# Fitting a nanobody to the helices of FliT

The binding site on FliT, a flagellar protein from Enterobacter agglomerans, posed a problem of mixed chemistry. Its helices placed leucines, which favor burial, beside charged side chains, which are costly to strip of water without a polar partner. All structures and binding effects described here were computed, and none was measured.

Target sequence: MPHNALLQTEDLLASSTELLAFATAEDWVNFGELMPQYMLRLQALCNVCFALNDPDAQAQIKPVMLRLQAQHDAVISHTRNRLDQLSYAVTSLQKSRNTARAYSDF

Starting nanobody: QVQLQESGGGLVQAGGSLRLSCAASGNLSGVFYEGWYRQAPGKEREFVAGIFSSGTTSYADSVKGRFTISRDNAKNTVYLQMNSLKPEDTAVYYCAVLKRRRGSLGGSEEYWGQGTQVTVSS

A model of the two together, with the target as the first chain:
Amino acid sequence: MPHNALLQTEDLLASSTELLAFATAEDWVNFGELMPQYMLRLQALCNVCFALNDPDAQAQIKPVMLRLQAQHDAVISHTRNRLDQLSYAVTSLQKSRNTARAYSDF
Amino acid sequence: QVQLQESGGGLVQAGGSLRLSCAASGNLSGVFYEGWYRQAPGKEREFVAGIFSSGTTSYADSVKGRFTISRDNAKNTVYLQMNSLKPEDTAVYYCAVLKRRRGSLGGSEEYWGQGTQVTVSS
Repeated sequence: MPHNALLQTEDLLASSTELLAFATAEDWVNFGELMPQYMLRLQALCNVCFALNDPDAQAQIKPVMLRLQAQHDAVISHTRNRLDQLSYAVTSLQKSRNTARAYSDF
Repeated sequence: QVQLQESGGGLVQAGGSLRLSCAASGNLSGVFYEGWYRQAPGKEREFVAGIFSSGTTSYADSVKGRFTISRDNAKNTVYLQMNSLKPEDTAVYYCAVLKRRRGSLGGSEEYWGQGTQVTVSS
């Protein structure tokens, strides 16, 4: 029978996979809807794992937790790259608007 | 909603083999776990084998080494290969999935198949 902590860890890994898919597809609406729930579940999982004292369950969870950490890092990387792209786009739009406004004042 | 269709049950002599199938359809978004459970007459339903979307598998001690769970993602079908069957394996076998519930704190939705009878004669 799967340990409850393993179920929670696997659920969170699946959620992180979904977050990564949304980020990759640039589906920031669905990303933004899932992100808060993911963070709450991550906090809850940390509490459960901190209290866990079953060595067999710990051994089953460890490789899943490592995969979760790797996917979490990939999500951060995608969001950071997107943030940089948006920052460049906003700056460029602002410069173009300022240029167009200067011409219309003439 | 998820719909589950089991197949592959039947009558087999002890030492024989059967392969159960569970075809899943409907809205599979958020499914992270698929498992097999069984219920013998007069007993409570018990865990047999499970597979997570990650590929992690888990088995009840009573079936380790004899049963193998696997998944074909292209067909959305989970298989239970049952080898070296014993009369004690006689039960109705149920397929189940867990689907992550959106928009709520914790919890999952459970979906169950109708069950398929496995009878192992001595």

Numbering runs sequentially along each chain rather than by an antibody scheme. All mutations were in the nanobody, and target residues are marked as FliT's.

Initially, Phe52 in the CDR2 loop lay against FliT's Pro2, Leu6, Leu7 and Glu10, while Ser54 and Thr56 hydrogen-bonded to that glutamate. Arg100 in CDR3 formed salt bridges with FliT's Asp11 and Glu18. Each variant was made from, and compared with, the parent sequence, meaning the best design so far.

## 1. Positions 52, 58 and 105

Changing phenylalanine 52 to histidine, serine 58 to tyrosine and leucine 105 to isoleucine was predicted to weaken binding. The variant could not be placed reliably, so its contacts were unknown. Histidine, being smaller and more polar, may have suited FliT's Leu6 and Leu7 less well.

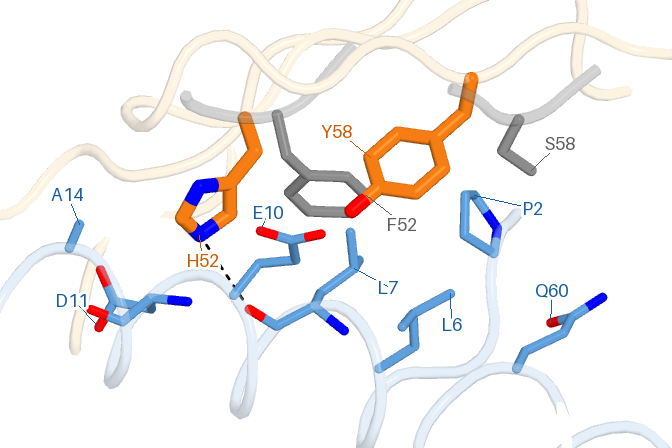
Phenylalanine 52 to histidine and serine 58 to tyrosine near FliT's Pro2, Leu6, Leu7 and Gln60, with old side chains gray, new ones orange and target residues blue. Only one of the repeated predictions is pictured each time, with dashes for its possible hydrogen bonds; the discussion ignores those that don't recur across predictions.

## 2. Positions 56, 102 and 104

With threonine 56 to glycine, arginine 102 to glycine and serine 104 to valine, predicted affinity fell. No dependable pose emerged. Glycine lacked the hydroxyl that Thr56 had offered FliT's Glu10, a plausible cost, whereas the other two residues had only grazed the target.

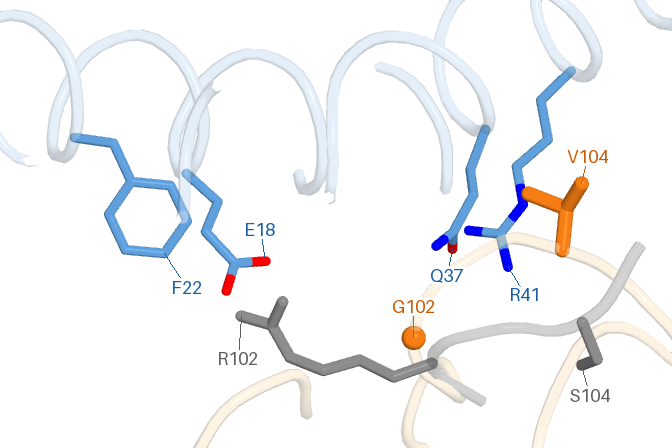
Serine 104 to valine and arginine 102 to glycine, overlaid on the parent's pose near FliT's Glu18, Gln37 and Arg41.

## 3. Positions 58, 98 and 106

The combination of serine 58 to threonine, leucine 98 to glycine and glycine 106 to serine was predicted to be harmless but no real help, and was not kept. Thr58 met FliT's Pro2 and hydrogen-bonded to its Gln60, while positions 98 and 106 lost faint contacts. Gains and losses may have cancelled.

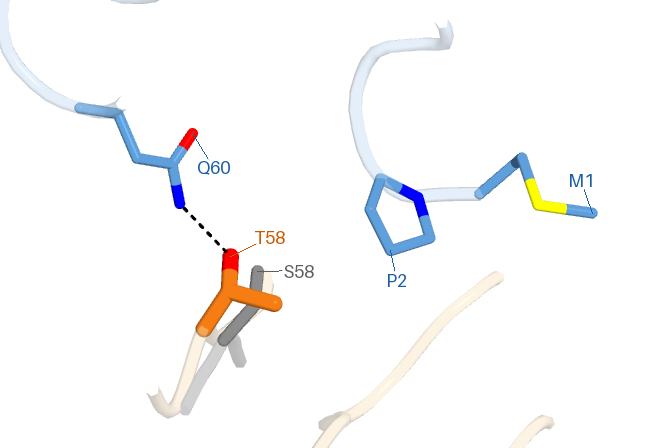
Serine 58 to threonine beside FliT's Met1, Pro2 and Gln60.

## 4. Positions 52, 56 and 58

Mutating phenylalanine 52 to arginine, threonine 56 to tyrosine and serine 58 to phenylalanine was predicted to destabilize the complex. The binding geometry was unresolved. Arginine could in principle pair with FliT's Glu10, but it brought charge to a leucine patch, and tyrosine probably held its hydroxyl too far out to replace threonine's.

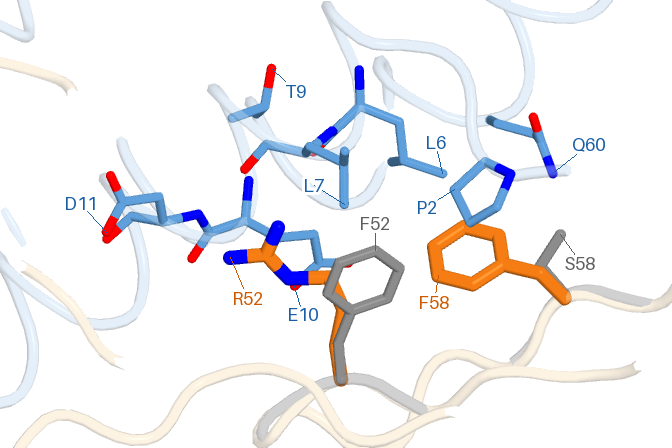
Phenylalanine 52 to arginine and serine 58 to phenylalanine, overlaid on the parent's pose near FliT's Leu6, Leu7, Glu10 and Gln60.

## 5. Positions 33, 104 and 108

After tyrosine 33 to phenylalanine, serine 104 to leucine and serine 108 to tyrosine, the modelled interaction got much stronger, and this variant became the parent sequence.

Ser104 had only brushed FliT's Gln37 and Arg41, but Leu104 settled against its Pro36 and Leu40, a natural nonpolar match. Tyr108 reached FliT's Asp11 where serine had made no lasting contact, and Phe33 stayed on its Pro2. Arg100 also gained a hydrogen bond to FliT's Ser15, although Ser54 lost one to its Arg67. The larger buried surface probably helped, but no single mutation could be credited.

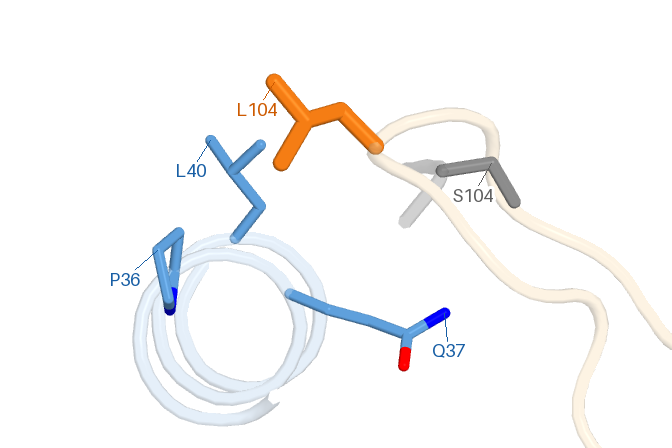
Serine 104 to leucine near FliT's Pro36, Gln37 and Leu40, with the old binder overlaid on the new pose.

## 6. Positions 32, 52 and 54

Predicted affinity under phenylalanine 32 to methionine, phenylalanine 52 to lysine and serine 54 to arginine fell sharply. No trustworthy complex was obtained. The mutations removed rings from FliT's Asp11 and leucine patch, and a hydroxyl from its Glu10. Positive charge near those acids apparently did not compensate.

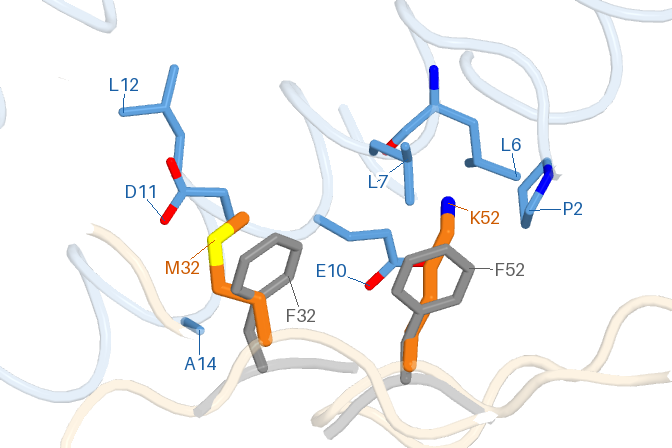
Phenylalanine 52 to lysine and phenylalanine 32 to methionine, overlaid on the parent's pose near FliT's Leu6, Leu7, Glu10 and Asp11.

## 7. Positions 56, 58 and 100

Threonine 56 to leucine, serine 58 to asparagine and arginine 100 to phenylalanine were together predicted to be very harmful, and left the pose uncertain. Arg100 had bonded with FliT's Asp11, Ser15 and Glu18, and Thr56 with its Glu10. Nonpolar replacements could supply none of these side-chain bonds.

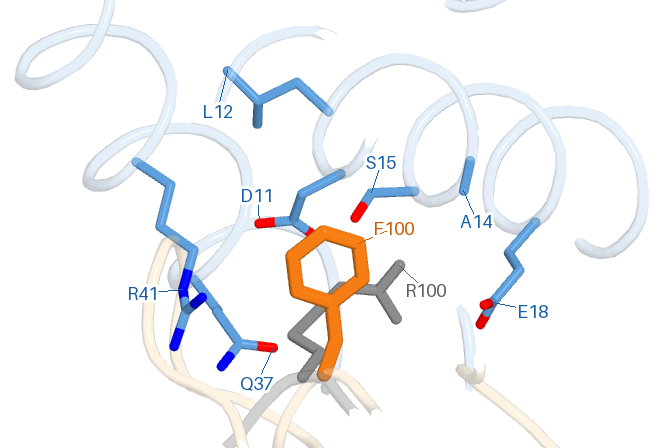
Arginine 100 to phenylalanine, overlaid on the parent's pose near FliT's Asp11, Ser15 and Glu18.

## 8. Positions 52, 58 and 100

A variant carrying phenylalanine 52 to asparagine, serine 58 to methionine and arginine 100 to histidine was predicted to weaken binding greatly. Its placement was unclear. Histidine, short and mostly neutral, was unlikely to span FliT's Asp11 and Glu18, and asparagine offered little nonpolar surface to its leucines.

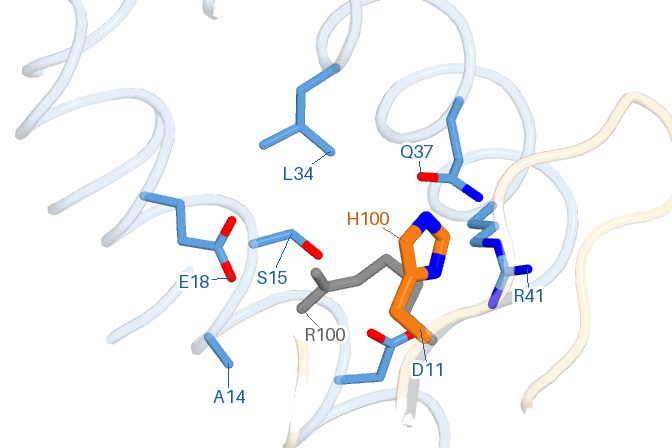
Arginine 100 to histidine, overlaid on the parent's pose near FliT's Asp11, Ser15 and Glu18.

## 9. Positions 100, 101 and 103

With arginine 100 to asparagine, arginine 101 to threonine and glycine 103 to serine, the modelled interaction got far weaker. No convincing arrangement was found. Asparagine lacked arginine's charge and reach. Residues 101 and 103 had bonded to FliT's Gln37 through their backbones, so an altered loop shape may also have mattered.

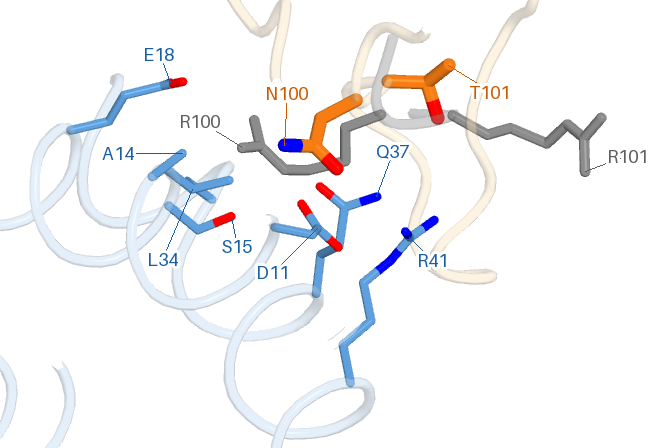
Arginine 100 to asparagine and arginine 101 to threonine, overlaid on the parent's pose near FliT's Asp11, Glu18, Gln37 and Arg41.

## 10. Positions 28, 58 and 101

Changing leucine 28 to isoleucine, serine 58 to aspartate and arginine 101 to proline was predicted to strengthen binding, and all three were carried forward.

The contacts did not readily explain this. Ile28 stayed off the target, Asp58 only skimmed it, and Pro101 gave up backbone hydrogen bonds to FliT's Gln37 and Arg41. Phe32 gained contact with FliT's Glu10, while Arg100 lost its salt bridge to the target's Asp11. Proline may have stiffened the loop or relieved repulsion from FliT's Arg41.

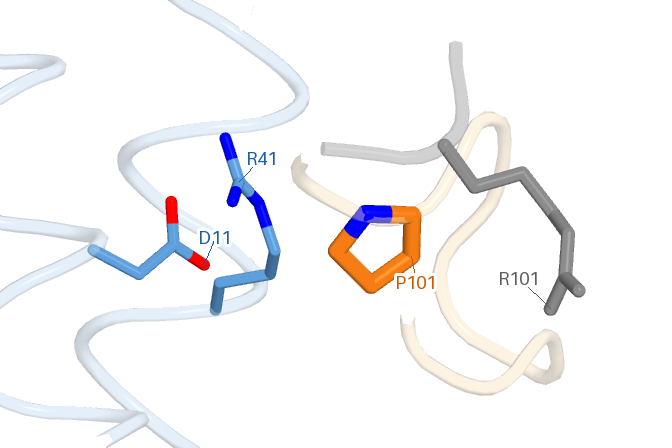
Arginine 101 to proline near FliT's Asp11 and Arg41.

## 11. Positions 52, 100 and 104

The set of phenylalanine 52 to histidine, arginine 100 to tryptophan and leucine 104 to tryptophan was predicted to destabilize the complex severely. Its orientation remained in doubt. Trp100 could not preserve the salt bridge to FliT's Glu18, and Trp104 may have been too bulky beside its Leu40.

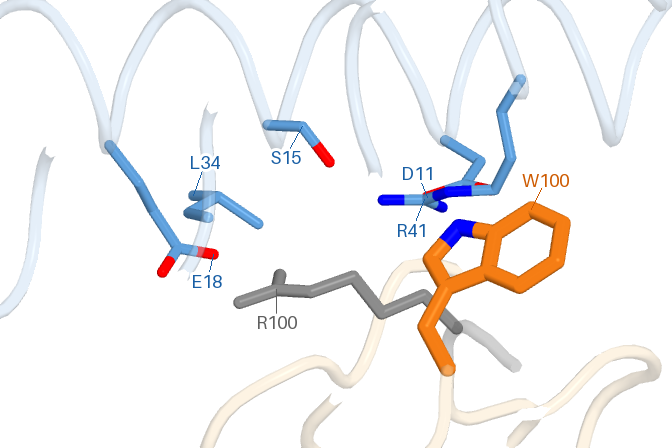
Arginine 100 to tryptophan, overlaid on the parent's pose near FliT's Asp11, Ser15 and Glu18.

## 12. Positions 98, 100 and 101

Following leucine 98 to valine, arginine 100 to leucine and proline 101 to tryptophan, predicted affinity fell steeply, again without a reliable pose. Leu98 had by now rested on FliT's Leu7, which valine might not reach. Like every other replacement for Arg100, leucine offered no firm positive charge to FliT's Glu18.

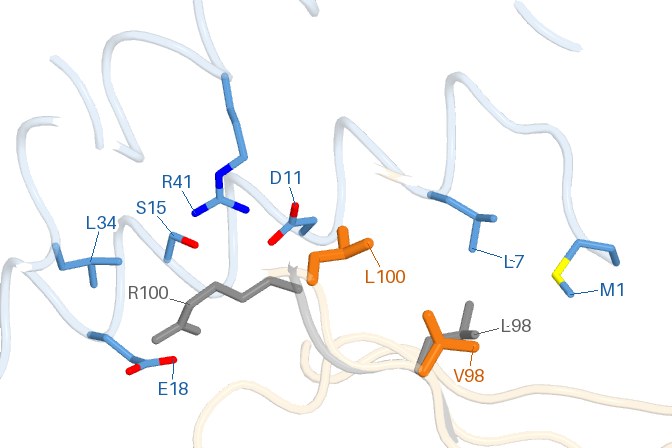
Arginine 100 to leucine and leucine 98 to valine, overlaid on the parent's pose near FliT's Leu7, Asp11 and Glu18.

## 13. Positions 98, 104 and 108

Leucine 98 to glycine, leucine 104 to serine and tyrosine 108 to serine were jointly predicted to weaken binding greatly. Their packing against FliT's Leu7, Leu40 and Asp11, respectively, disappeared, and Phe32 and Phe52 lost contacts too. A backbone hydrogen bond from Ser104 to FliT's Gln37 and new salt bridges from Arg100 and Arg102 did not compensate. Since Gly98 had been tolerated in variant 3, the result suggested that Leu104, Tyr108 or both were valuable.

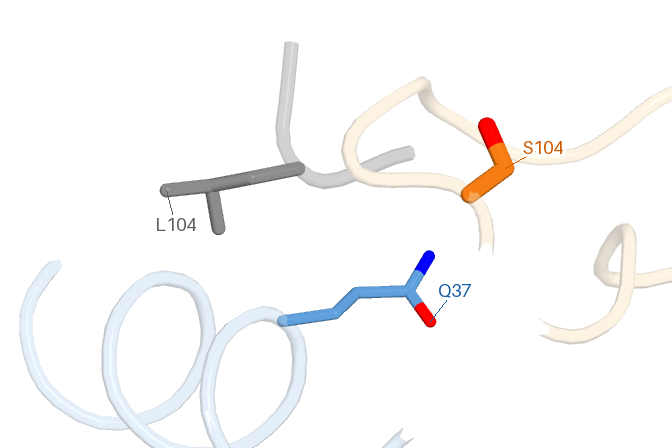
Leucine 104 to serine beside FliT's Gln37, with the old binder overlaid on the new pose.

## 14. Positions 54, 102 and 110

Introducing serine 54 to aspartate, arginine 102 to phenylalanine and glutamate 110 to aspartate was predicted to be very harmful. No pose could be trusted. Asp54 replaced a hydrogen-bond donor to FliT's Glu10 with a like charge, the likeliest problem, since the other positions had made little or no contact.

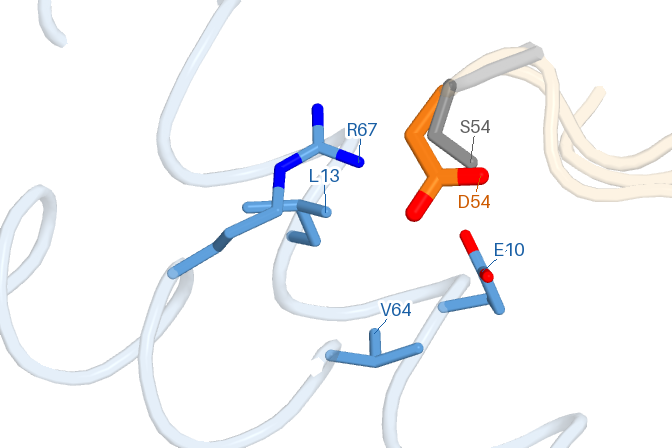
Serine 54 to aspartate, overlaid on the parent's pose near FliT's Glu10 and Arg67.

## 15. Positions 32, 58 and 104

With phenylalanine 32 to tyrosine, aspartate 58 to threonine and leucine 104 to lysine, the modelled interaction got weaker. Tyr32 kept contact with FliT's Asp11 but lost its Leu7 and Glu10, and Lys104 left its Leu40. Thr58 met FliT's Pro2 and Leu6 and hydrogen-bonded to its Gln60. As in variant 13, added polar bonds apparently failed to repay lost packing.

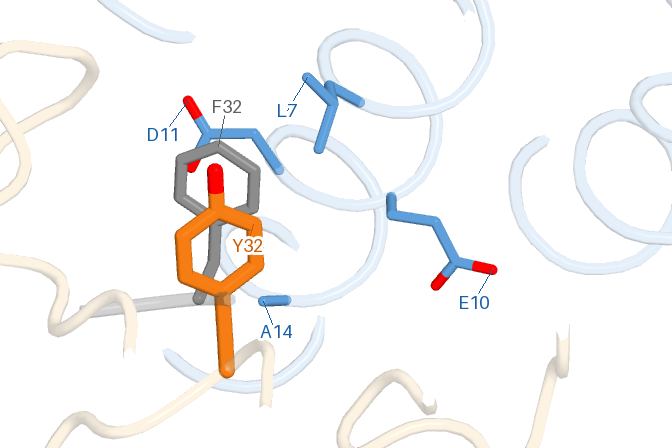
Phenylalanine 32 to tyrosine near FliT's Leu7, Glu10 and Asp11.

## 16. Positions 52, 57 and 98

Mutating phenylalanine 52 to tyrosine, threonine 57 to isoleucine and leucine 98 to histidine was predicted to destabilize the complex markedly. Tyr52 retained FliT's Leu6, Leu7 and Glu10, His98 still met its Leu7, and Ile57 stayed clear of the target. However, residues 33, 47 and 52 all lost FliT's Pro2, and Phe47 also lost its Met1. The added hydroxyl may have displaced this end of the target chain.

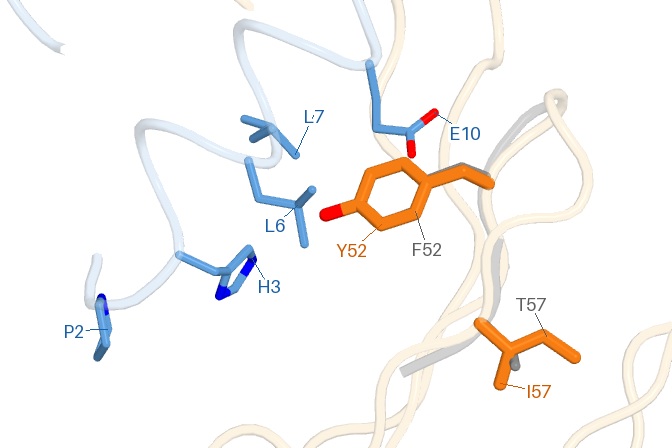
Phenylalanine 52 to tyrosine and threonine 57 to isoleucine near FliT's Pro2, Leu6, Leu7 and Glu10.

## 17. Positions 29, 34 and 110

With serine 29 to tyrosine, glutamate 34 to methionine and glutamate 110 to aspartate, predicted affinity rose, and the mutations were kept. Ser29 had made no lasting contact, whereas Tyr29 leaned on FliT's Glu18 and hydrogen-bonded to it. This was the likeliest source of the gain, although Met34 and Asp110, both off the interface, could have acted indirectly.

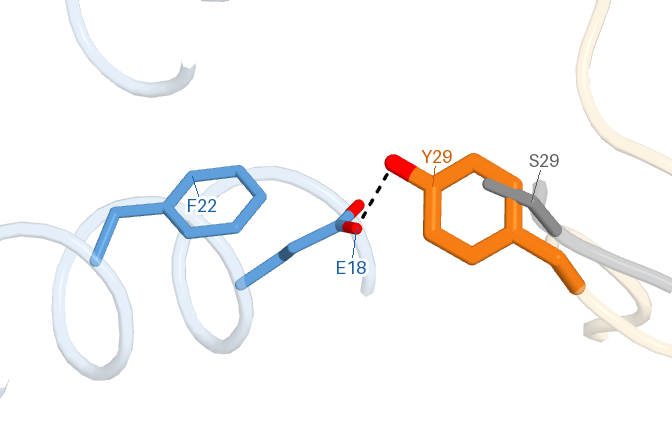
Serine 29 to tyrosine beside FliT's Glu18 and Phe22.

## What the predictions favored at this site

Variant 17 was the best design overall, combining its own mutations with those of variants 5 and 10. It had a confidently modelled interface and was predicted to bind far better than the starting nanobody.

Final nanobody: QVQLQESGGGLVQAGGSLRLSCAASGNIYGVFFMGWYRQAPGKEREFVAGIFSSGTTDYADSVKGRFTISRDNAKNTVYLQMNSLKPEDTAVYYCAVLKRPRGLLGGYEDYWGQGTQVTVSS

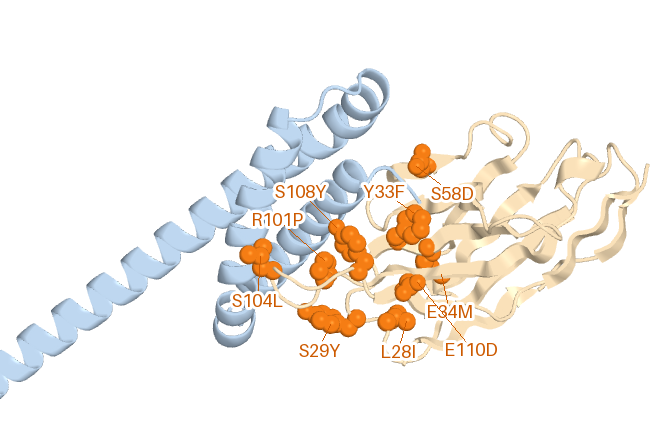
The final complex, with FliT pale blue, the nanobody pale orange and side chains that differ from the start as orange spheres.

Because mutations came in groups, preferences at single positions remained inferences. The predictions favored nonpolar cover for FliT's Met1, Pro2, Leu6 and Leu7, supplied by phenylalanines 32, 33, 47 and 52 and by Leu98. They also favored leucine at 104 against FliT's Leu40, and tyrosine at 108 against its Asp11.

FliT's glutamates were best served by donors: the small hydroxyl side chains of Ser54 and Thr56 for Glu10, and Tyr29 with the long, positive Arg100 for Glu18. Position 58 was more permissive, with either aspartate or threonine able to hydrogen-bond to FliT's Gln60.

The changes to avoid, as far as the predictions went, were replacing Phe52 or Arg100, losing the small donors or adding negative charge beside FliT's Glu10, and trading packing at 32 and 104 for more polar side chains.